# Mutations in a nanobody directed at a DUF3006 protein

The nanobody covered a surface of the target, a DUF3006 domain-containing protein from Bacillota, that ran from a short N-terminal helix across several strands and their connecting loops. All structures and binding effects described here were computed, and none was measured.

Target sequence: MNNYWQTETPVVATSAKNVLRWFPKAGRLQVSLPDWTGGNGKTNPGKTVTLNVEALRESEDVEAARRIFREILESLE

Starting nanobody sequence: EVQLVESGGGVVQPGRSLRLSCAASGFPISVYYMHWVRQAPGKGLEWIGWIVSKKLINYNPSLKSLVTISRDDSTNTLYLQMNSLRAEDTAIYYCARQVYGDDGSYIDYWGKGTLVTVSS

Predicted starting complex, target first:
């Protein structure tokens, strides 16, 4: 079974603090800290949390989720 | 399908410069962290650097003065420029794609590598 992050190209938004990776077919939003380089030259991955949007859509708490994203979107106007 | 094909390796005299290419297909390099990594004979992997945009590039501090990573999004090609080559730069040079899974990131595709031999 192929992992969605290997087969689907995400829509990516990058900032100084976070990277967003949206996989519309899989219904996944990844939120990461940027990768960073340690003192010995090794690159370390930024921590990532993945939102399962399908699970949110099916939640009894879906209206709270919609409010969260609606307000975030308005903040980005 | 995802493919990474390095080229530009070969035998080169000490002190010379060399530019390696990594032709990518099956995905746009512009949306991924792309890496250069090398492996000298009998040694482990040594990370050279990554690029995620034309202005966001990071290098192994010990190699920073010797290398430059760039890319051409229109040809989907990643480059490694190496200057003032020395015998210790003899290695197989790989490009690699970083992806982010549910629990973090990792390299999911590597090129086959291109051999650079620095020899008089």
């Amino acid at each position: 079974m192929n992992n969605y992050w290997q087969t689907e190209t995400p829509v990516v938004a990058t900032s100084a603090k976070n990277v967003l990776r949206w996989f519309p077919k899989a219904g996944r939003l990844q939120v990461s800290l940027p990768d960073w380089t340690g003192g010995n030259g090794k690159t370390n991955p930024g921590k990532t949390v993945t939102l399962n949007v399908e699970a949110l859509r099916e939640s009894e708490d879906v209206e709270a989720a919609r409010r969260i994203f609606r307000e975030i979107l308005e903040s980005l106007e | 399908e995802v493919q990474l094909v390095e080229s530009g390796g070969g035998v080169v005299q000490p002190g010379r410069s060399l530019r390696l290419s990594c032709a990518a297909s099956g995905f746009p390099i512009s949306v991924y962290y792309m890496h250069w990594v090398r492996q000298a004979p009998g040694k482990g992997l040594e990370w050279i650097g990554w690029i995620v945009s034309k202005k966001l590039i990071n290098y192994n501090p010990s190699l920073k003065s010797l290398v430059t990573i760039s890319r051409d999004d229109s040809t989907n090609t990643l480059y490694l420029q190496m200057n003032s080559l020395r015998a210790e730069d003899t290695a197989i040079y790989y490009c690699a794609r970083q992806v982010y899974g549910d629990d973090g990131s990792y390299i999911d595709y590597w090129g086959k590598g291109t051999l650079v031999t620095v020899s008089s």

Residues were numbered sequentially along each chain, without an antibody numbering scheme. In the starting model, the binder's CDR3 loop met target Y4, W5 and Q6 in the helix, as well as R21, Q30 and D35. CDR1 lay against target T9, V12 and D35, while CDR2 and the framework covered T37, G41 and T43. Each mutant was made from the best design so far, initially the starting nanobody, and compared with it. All mutations were in the binder.

## Y33->F and Y106->E

Y33 in CDR1 rested against target D35, and Y106 in CDR3 packed and hydrogen-bonded with target W5. With Y33->F and Y106->E, predicted binding was diminished. The mutant could not be placed reliably. Losing a hydroxyl near D35 or a ring at W5 may have been responsible.

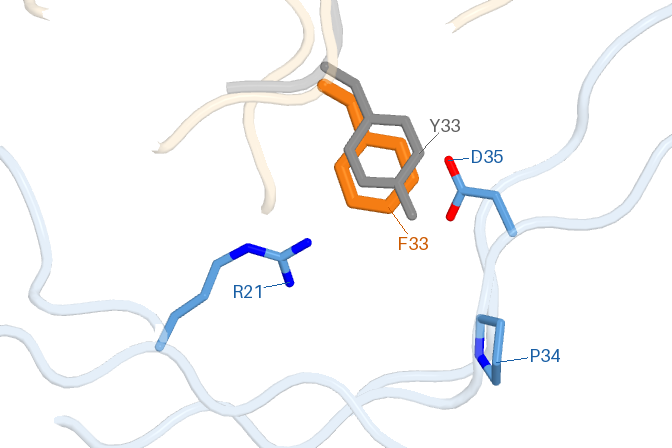
Y33->F near target R21, P34 and D35, with the old side chain gray, the new one orange and target residues blue. Dashes in these pictures mark polar contacts in a single prediction; the text counts only contacts that most of the models share.

## R97->Q and Y106->W

In CDR3, R97->Q replaced a hydrogen-bond donor to the backbone of target Q6, and Y106->W enlarged the ring on target W5. The pair was predicted to harm binding. Its pose was uncertain, but glutamine may have been too short or tryptophan too bulky.

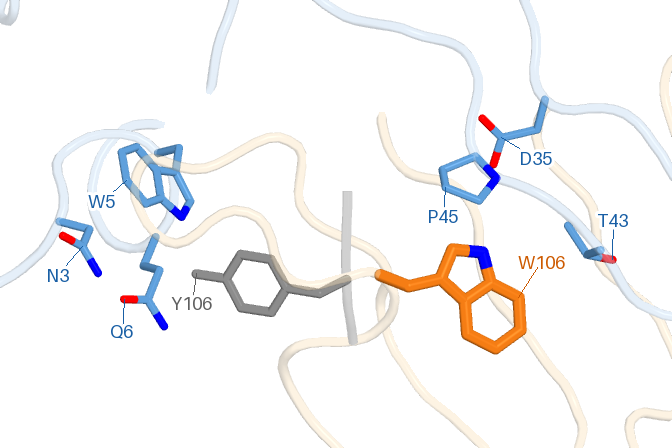
Y106->W, laid onto the earlier design's pose, with target residues including W5 and Q6.

## D102->T and S105->L

D102 in CDR3 hydrogen-bonded to target Y4 and lay against W5, while binder S105 only grazed target P45. The computed change in binding for D102->T with S105->L was a decrease. No dependable pose emerged, and the effects of lost charge and added bulk could not be separated.

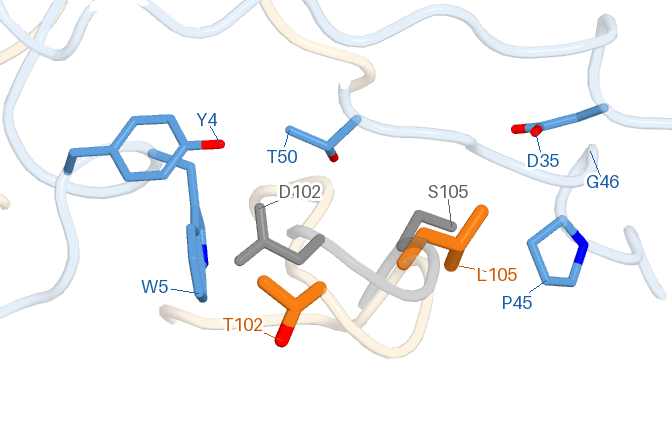
D102->T and S105->L with target residues including Y4, W5 and P45.

## V99->A and D102->G

V99->A and D102->G trimmed two CDR3 side chains that touched target W5, the second also bonding to Y4. The outcome was a decline in predicted binding. New contacts could not be assigned, but reduced cover of W5 or a more flexible loop was a plausible cause.

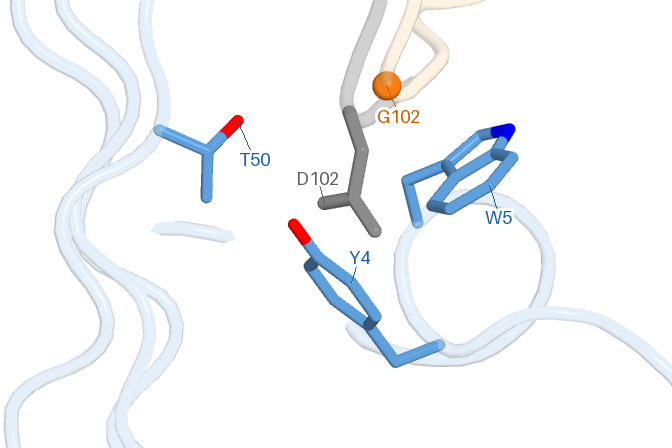
D102->G beside target Y4, W5 and T50.

## Q98->N

Q98 in CDR3 donated a hydrogen bond to target D35. In the presence of Q98->N, modelled binding appeared weaker. The complex was poorly defined. Asparagine keeps the amide but is one methylene shorter, which suggested that reach toward D35 mattered.

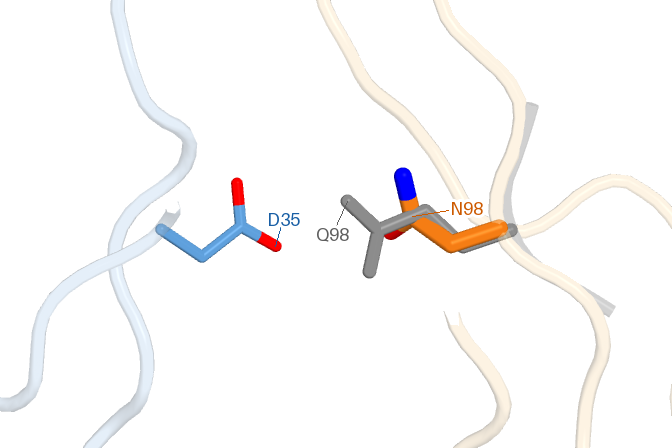
Q98->N beside target D35.

## R97->G

R97->G removed the CDR3 side chain that bonded to the backbone of target Q6. For predicted binding, this was harmful. No reliable placement was found, and either the missing bond or a looser base of CDR3 could have contributed.

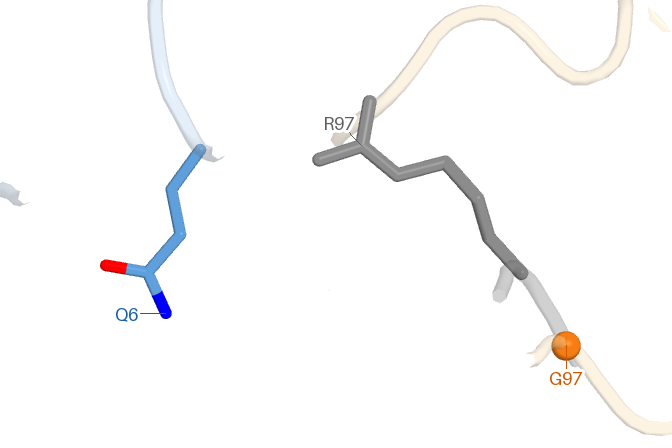
R97->G beside target Q6.

## D102->E

D102->E lengthened the acidic CDR3 side chain that met target Y4 and W5. The computed effect on binding was an increase, and this mutant became the best design so far. E102 kept both the Y4 hydrogen bond and the W5 packing. Extra reach may have eased their geometry, but the contacts alone did not explain the gain.

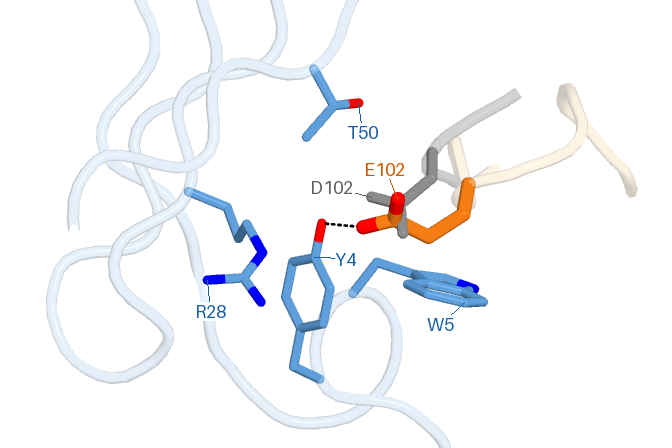
D102->E among target Y4, W5, R28 and T50.

## W50->V and Y106->H

W50 in CDR2 lay against target D35 and T43 and hydrogen-bonded to T43, while binder Y106 bonded to target W5. Introducing W50->V and Y106->H brought a large decline in predicted binding. The pose was unresolved. Both replacements were smaller, and either may have failed to reach its partners.

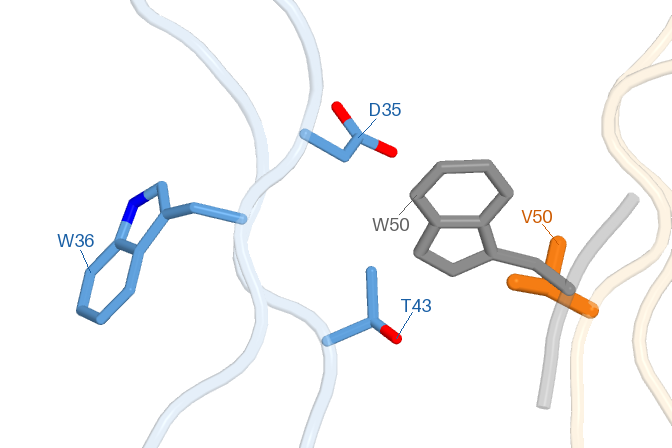
W50->V near target D35, W36 and T43.

## E102->V and Y106->S

In CDR3, E102 bonded to target Y4 and touched W5, to which binder Y106 also bonded. With E102->V and Y106->S, modelled binding was greatly diminished. No trustworthy pose remained. Removing a carboxylate and a ring together probably left the target helix poorly engaged.

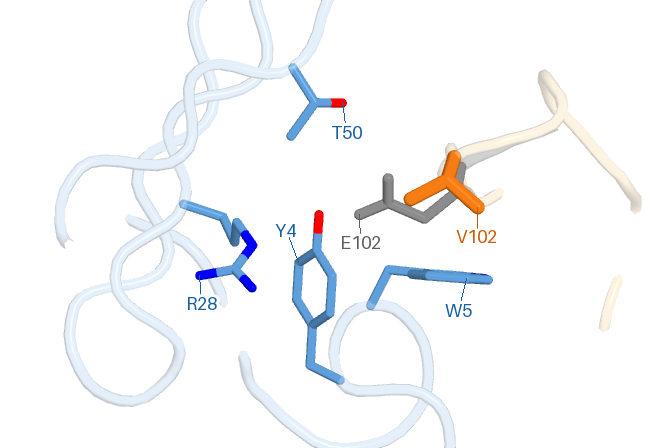
E102->V among target Y4, W5, R28 and T50.

## Y33->E and Y100->F

Binder Y33 rested on target D35 and bonded to its backbone. Y100 in CDR3 touched target R21, P45 and T48, and hydrogen-bonded to D35 and, through its own backbone, to Q30. Y33->E with Y100->F was predicted to be very harmful. The mutant's placement was uncertain. Glutamate may have repelled D35, and phenylalanine lacked the hydroxyl to bond with it, but neither effect was isolated.

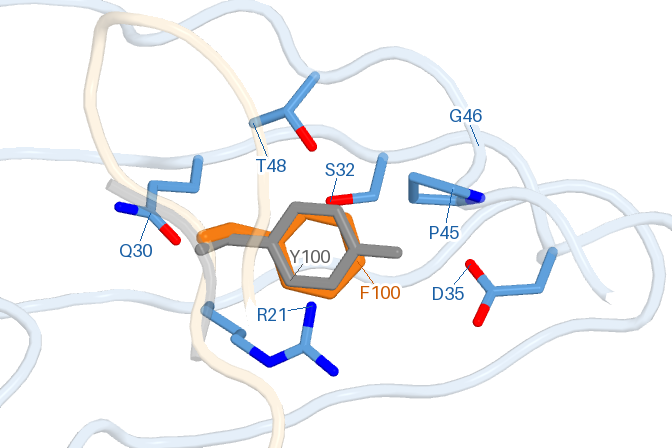
Y100->F with target residues including R21, Q30, D35 and P45.

## V52->L and E102->D

V52->L extended a CDR2 residue that only brushed target T14, and E102->D restored the starting residue at target Y4 and W5. Computed binding showed a large increase, and both mutations were carried forward.

L52 packed against target T14 and V19, D102 retained the Y4 and W5 contacts, and binder Y100 gained a hydrogen bond to the backbone of target G46. This mutant differed from the start only at position 52, so its advantage over the start belonged to leucine. The longer nonpolar side chain probably filled space over the strands that valine had left open.

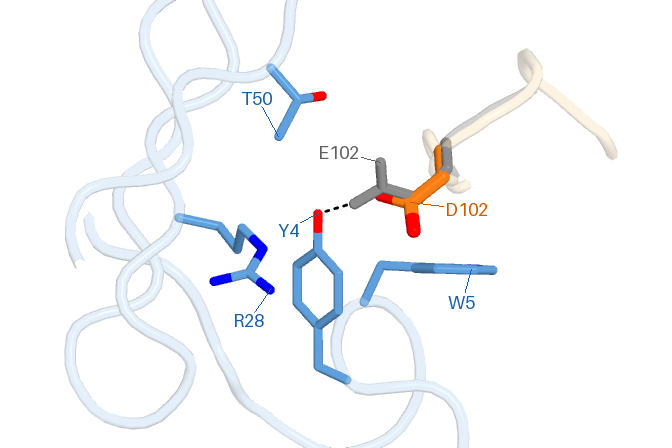
E102->D among target Y4, W5, R28 and T50.

## N58->D and I107->M

N58->D altered a CDR2 residue hydrogen-bonded to target T37, and I107->M altered a CDR3 residue with no persistent target contact. The result was an improvement in predicted binding, making this the best design so far. D58 kept the T37 bond, M107 likewise made no lasting contact, and binder W50 lost its packing against target T43. A carboxylate can be a good acceptor for threonine, but these contacts did not clearly account for the gain.

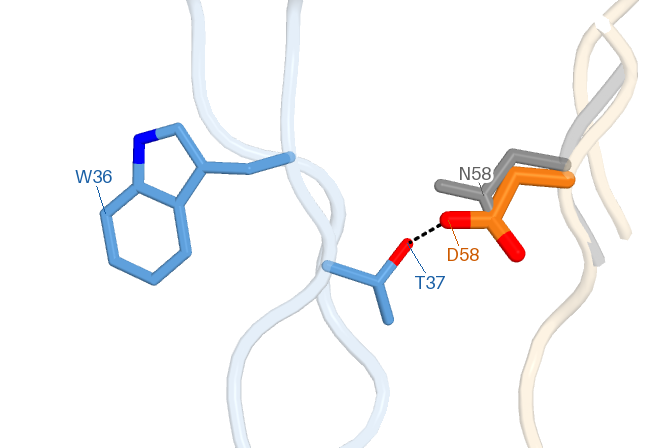
N58->D beside target W36 and T37.

## D58->N and Q98->R

Binder D58 and Q98 hydrogen-bonded to target T37 and D35, respectively. With D58->N and Q98->R, predicted binding appeared essentially unaffected, and neither was kept. N58 still bonded to T37, and R98 formed a salt bridge with D35. However, binder W47 lost its packing on T37, and binder Y100 lost its contacts with target G46 and T48. These losses may have offset any benefit of the charge pair.

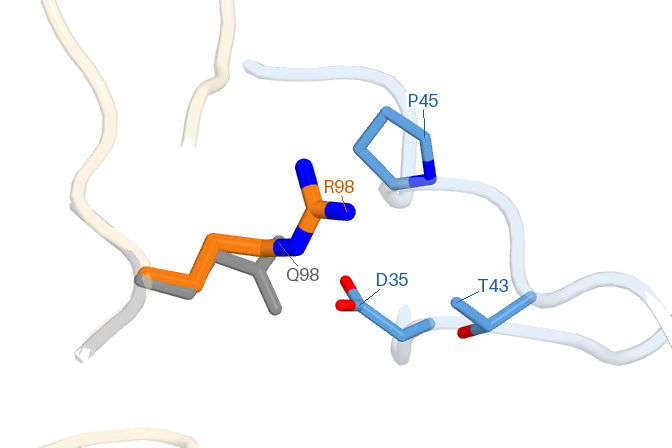
Q98->R near target D35, T43 and P45.

## L56->V

L56->V shortened a CDR2 side chain that lay against target T14. It was highly detrimental to modelled binding. V56 made no stable contact, binder L52 also came away from T14, and binder Y100 lost its bond to target G46. The two leucines seemed to work as a unit, with the length of L56 supporting both.

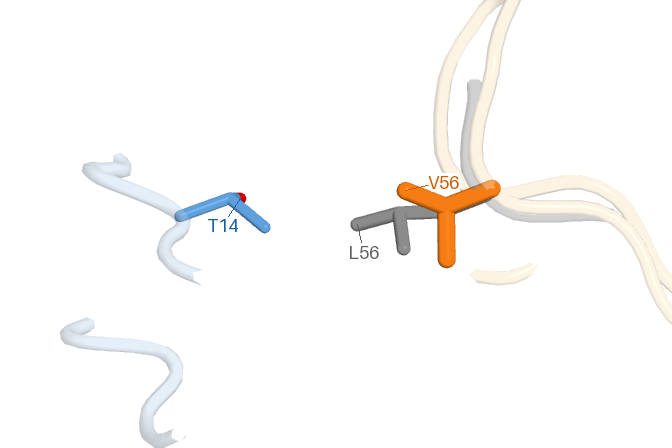
L56->V beside target T14.

## S105->D and D108->T

In CDR3, S105 sat against target P45, and D108 packed and hydrogen-bonded with target Q6. For S105->D with D108->T, the computed change in binding was a steep decrease. No pose could be trusted. A new negative charge in the vicinity of target D35, or loss of the Q6 bond, might have been the cause.

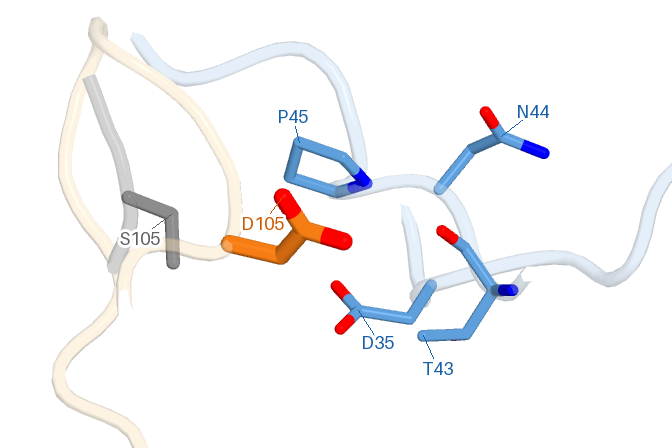
S105->D, laid onto the earlier design's pose, near target D35, T43, N44 and P45.

## G101->I

G101->I put a branched side chain on a CDR3 residue that scarcely met target W5. A large decline in predicted binding followed. I101 packed against W5, while binder D102 lost that contact and gained a hydrogen bond to target T50. The bonds from binder Y100 to target G46 and from binder D108 to target Q6 disappeared. Isoleucine probably distorted a loop that relied on glycine's small size and backbone freedom.

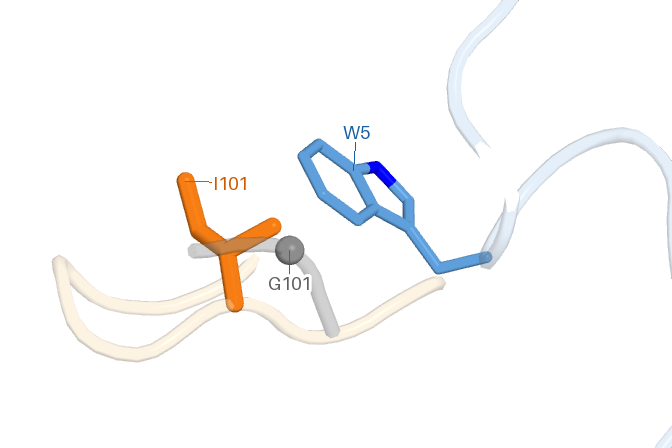
G101->I beside target W5.

## The final design and the target's preferences

The best design overall carried V52->L, N58->D and I107->M. Its predicted binding was far better than that of the start, and its interface was modelled with moderate confidence.

Final sequence: EVQLVESGGGVVQPGRSLRLSCAASGFPISVYYMHWVRQAPGKGLEWIGWILSKKLIDYNPSLKSLVTISRDDSTNTLYLQMNSLRAEDTAIYYCARQVYGDDGSYMDYWGKGTLVTVSS

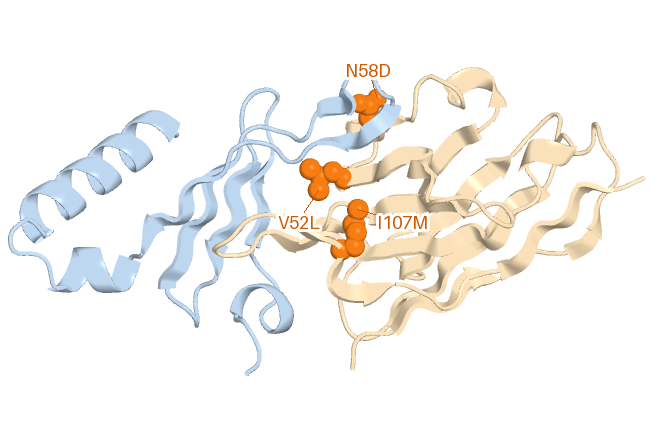
The final complex, with the target pale blue, the binder pale orange and side chains that differ from the start as orange spheres.

The predictions favored leucine over valine at binder positions 52 and 56, where nonpolar side chains had to reach target T14. Around target D35, they favored hydrogen-bond donors of sufficient length, namely Q98, Y33 and Y100, with W50 packed alongside. Target T37 accommodated either aspartate or asparagine at binder position 58. At the target helix, the preferred binder offered R97 and D108 to Q6, and V99, Y106 and an acidic residue at 102 to W5. Support for Y33, W50, V99, Y100, Y106 and D108 came only from double mutants and was less certain.

The predictions argued against shortening binder residues 56, 97 or 98, against bulk at 101 and, more tentatively, against negative charge near target D35. They favored adding contacts in ways that left the existing CDR3 hydrogen bonds in place.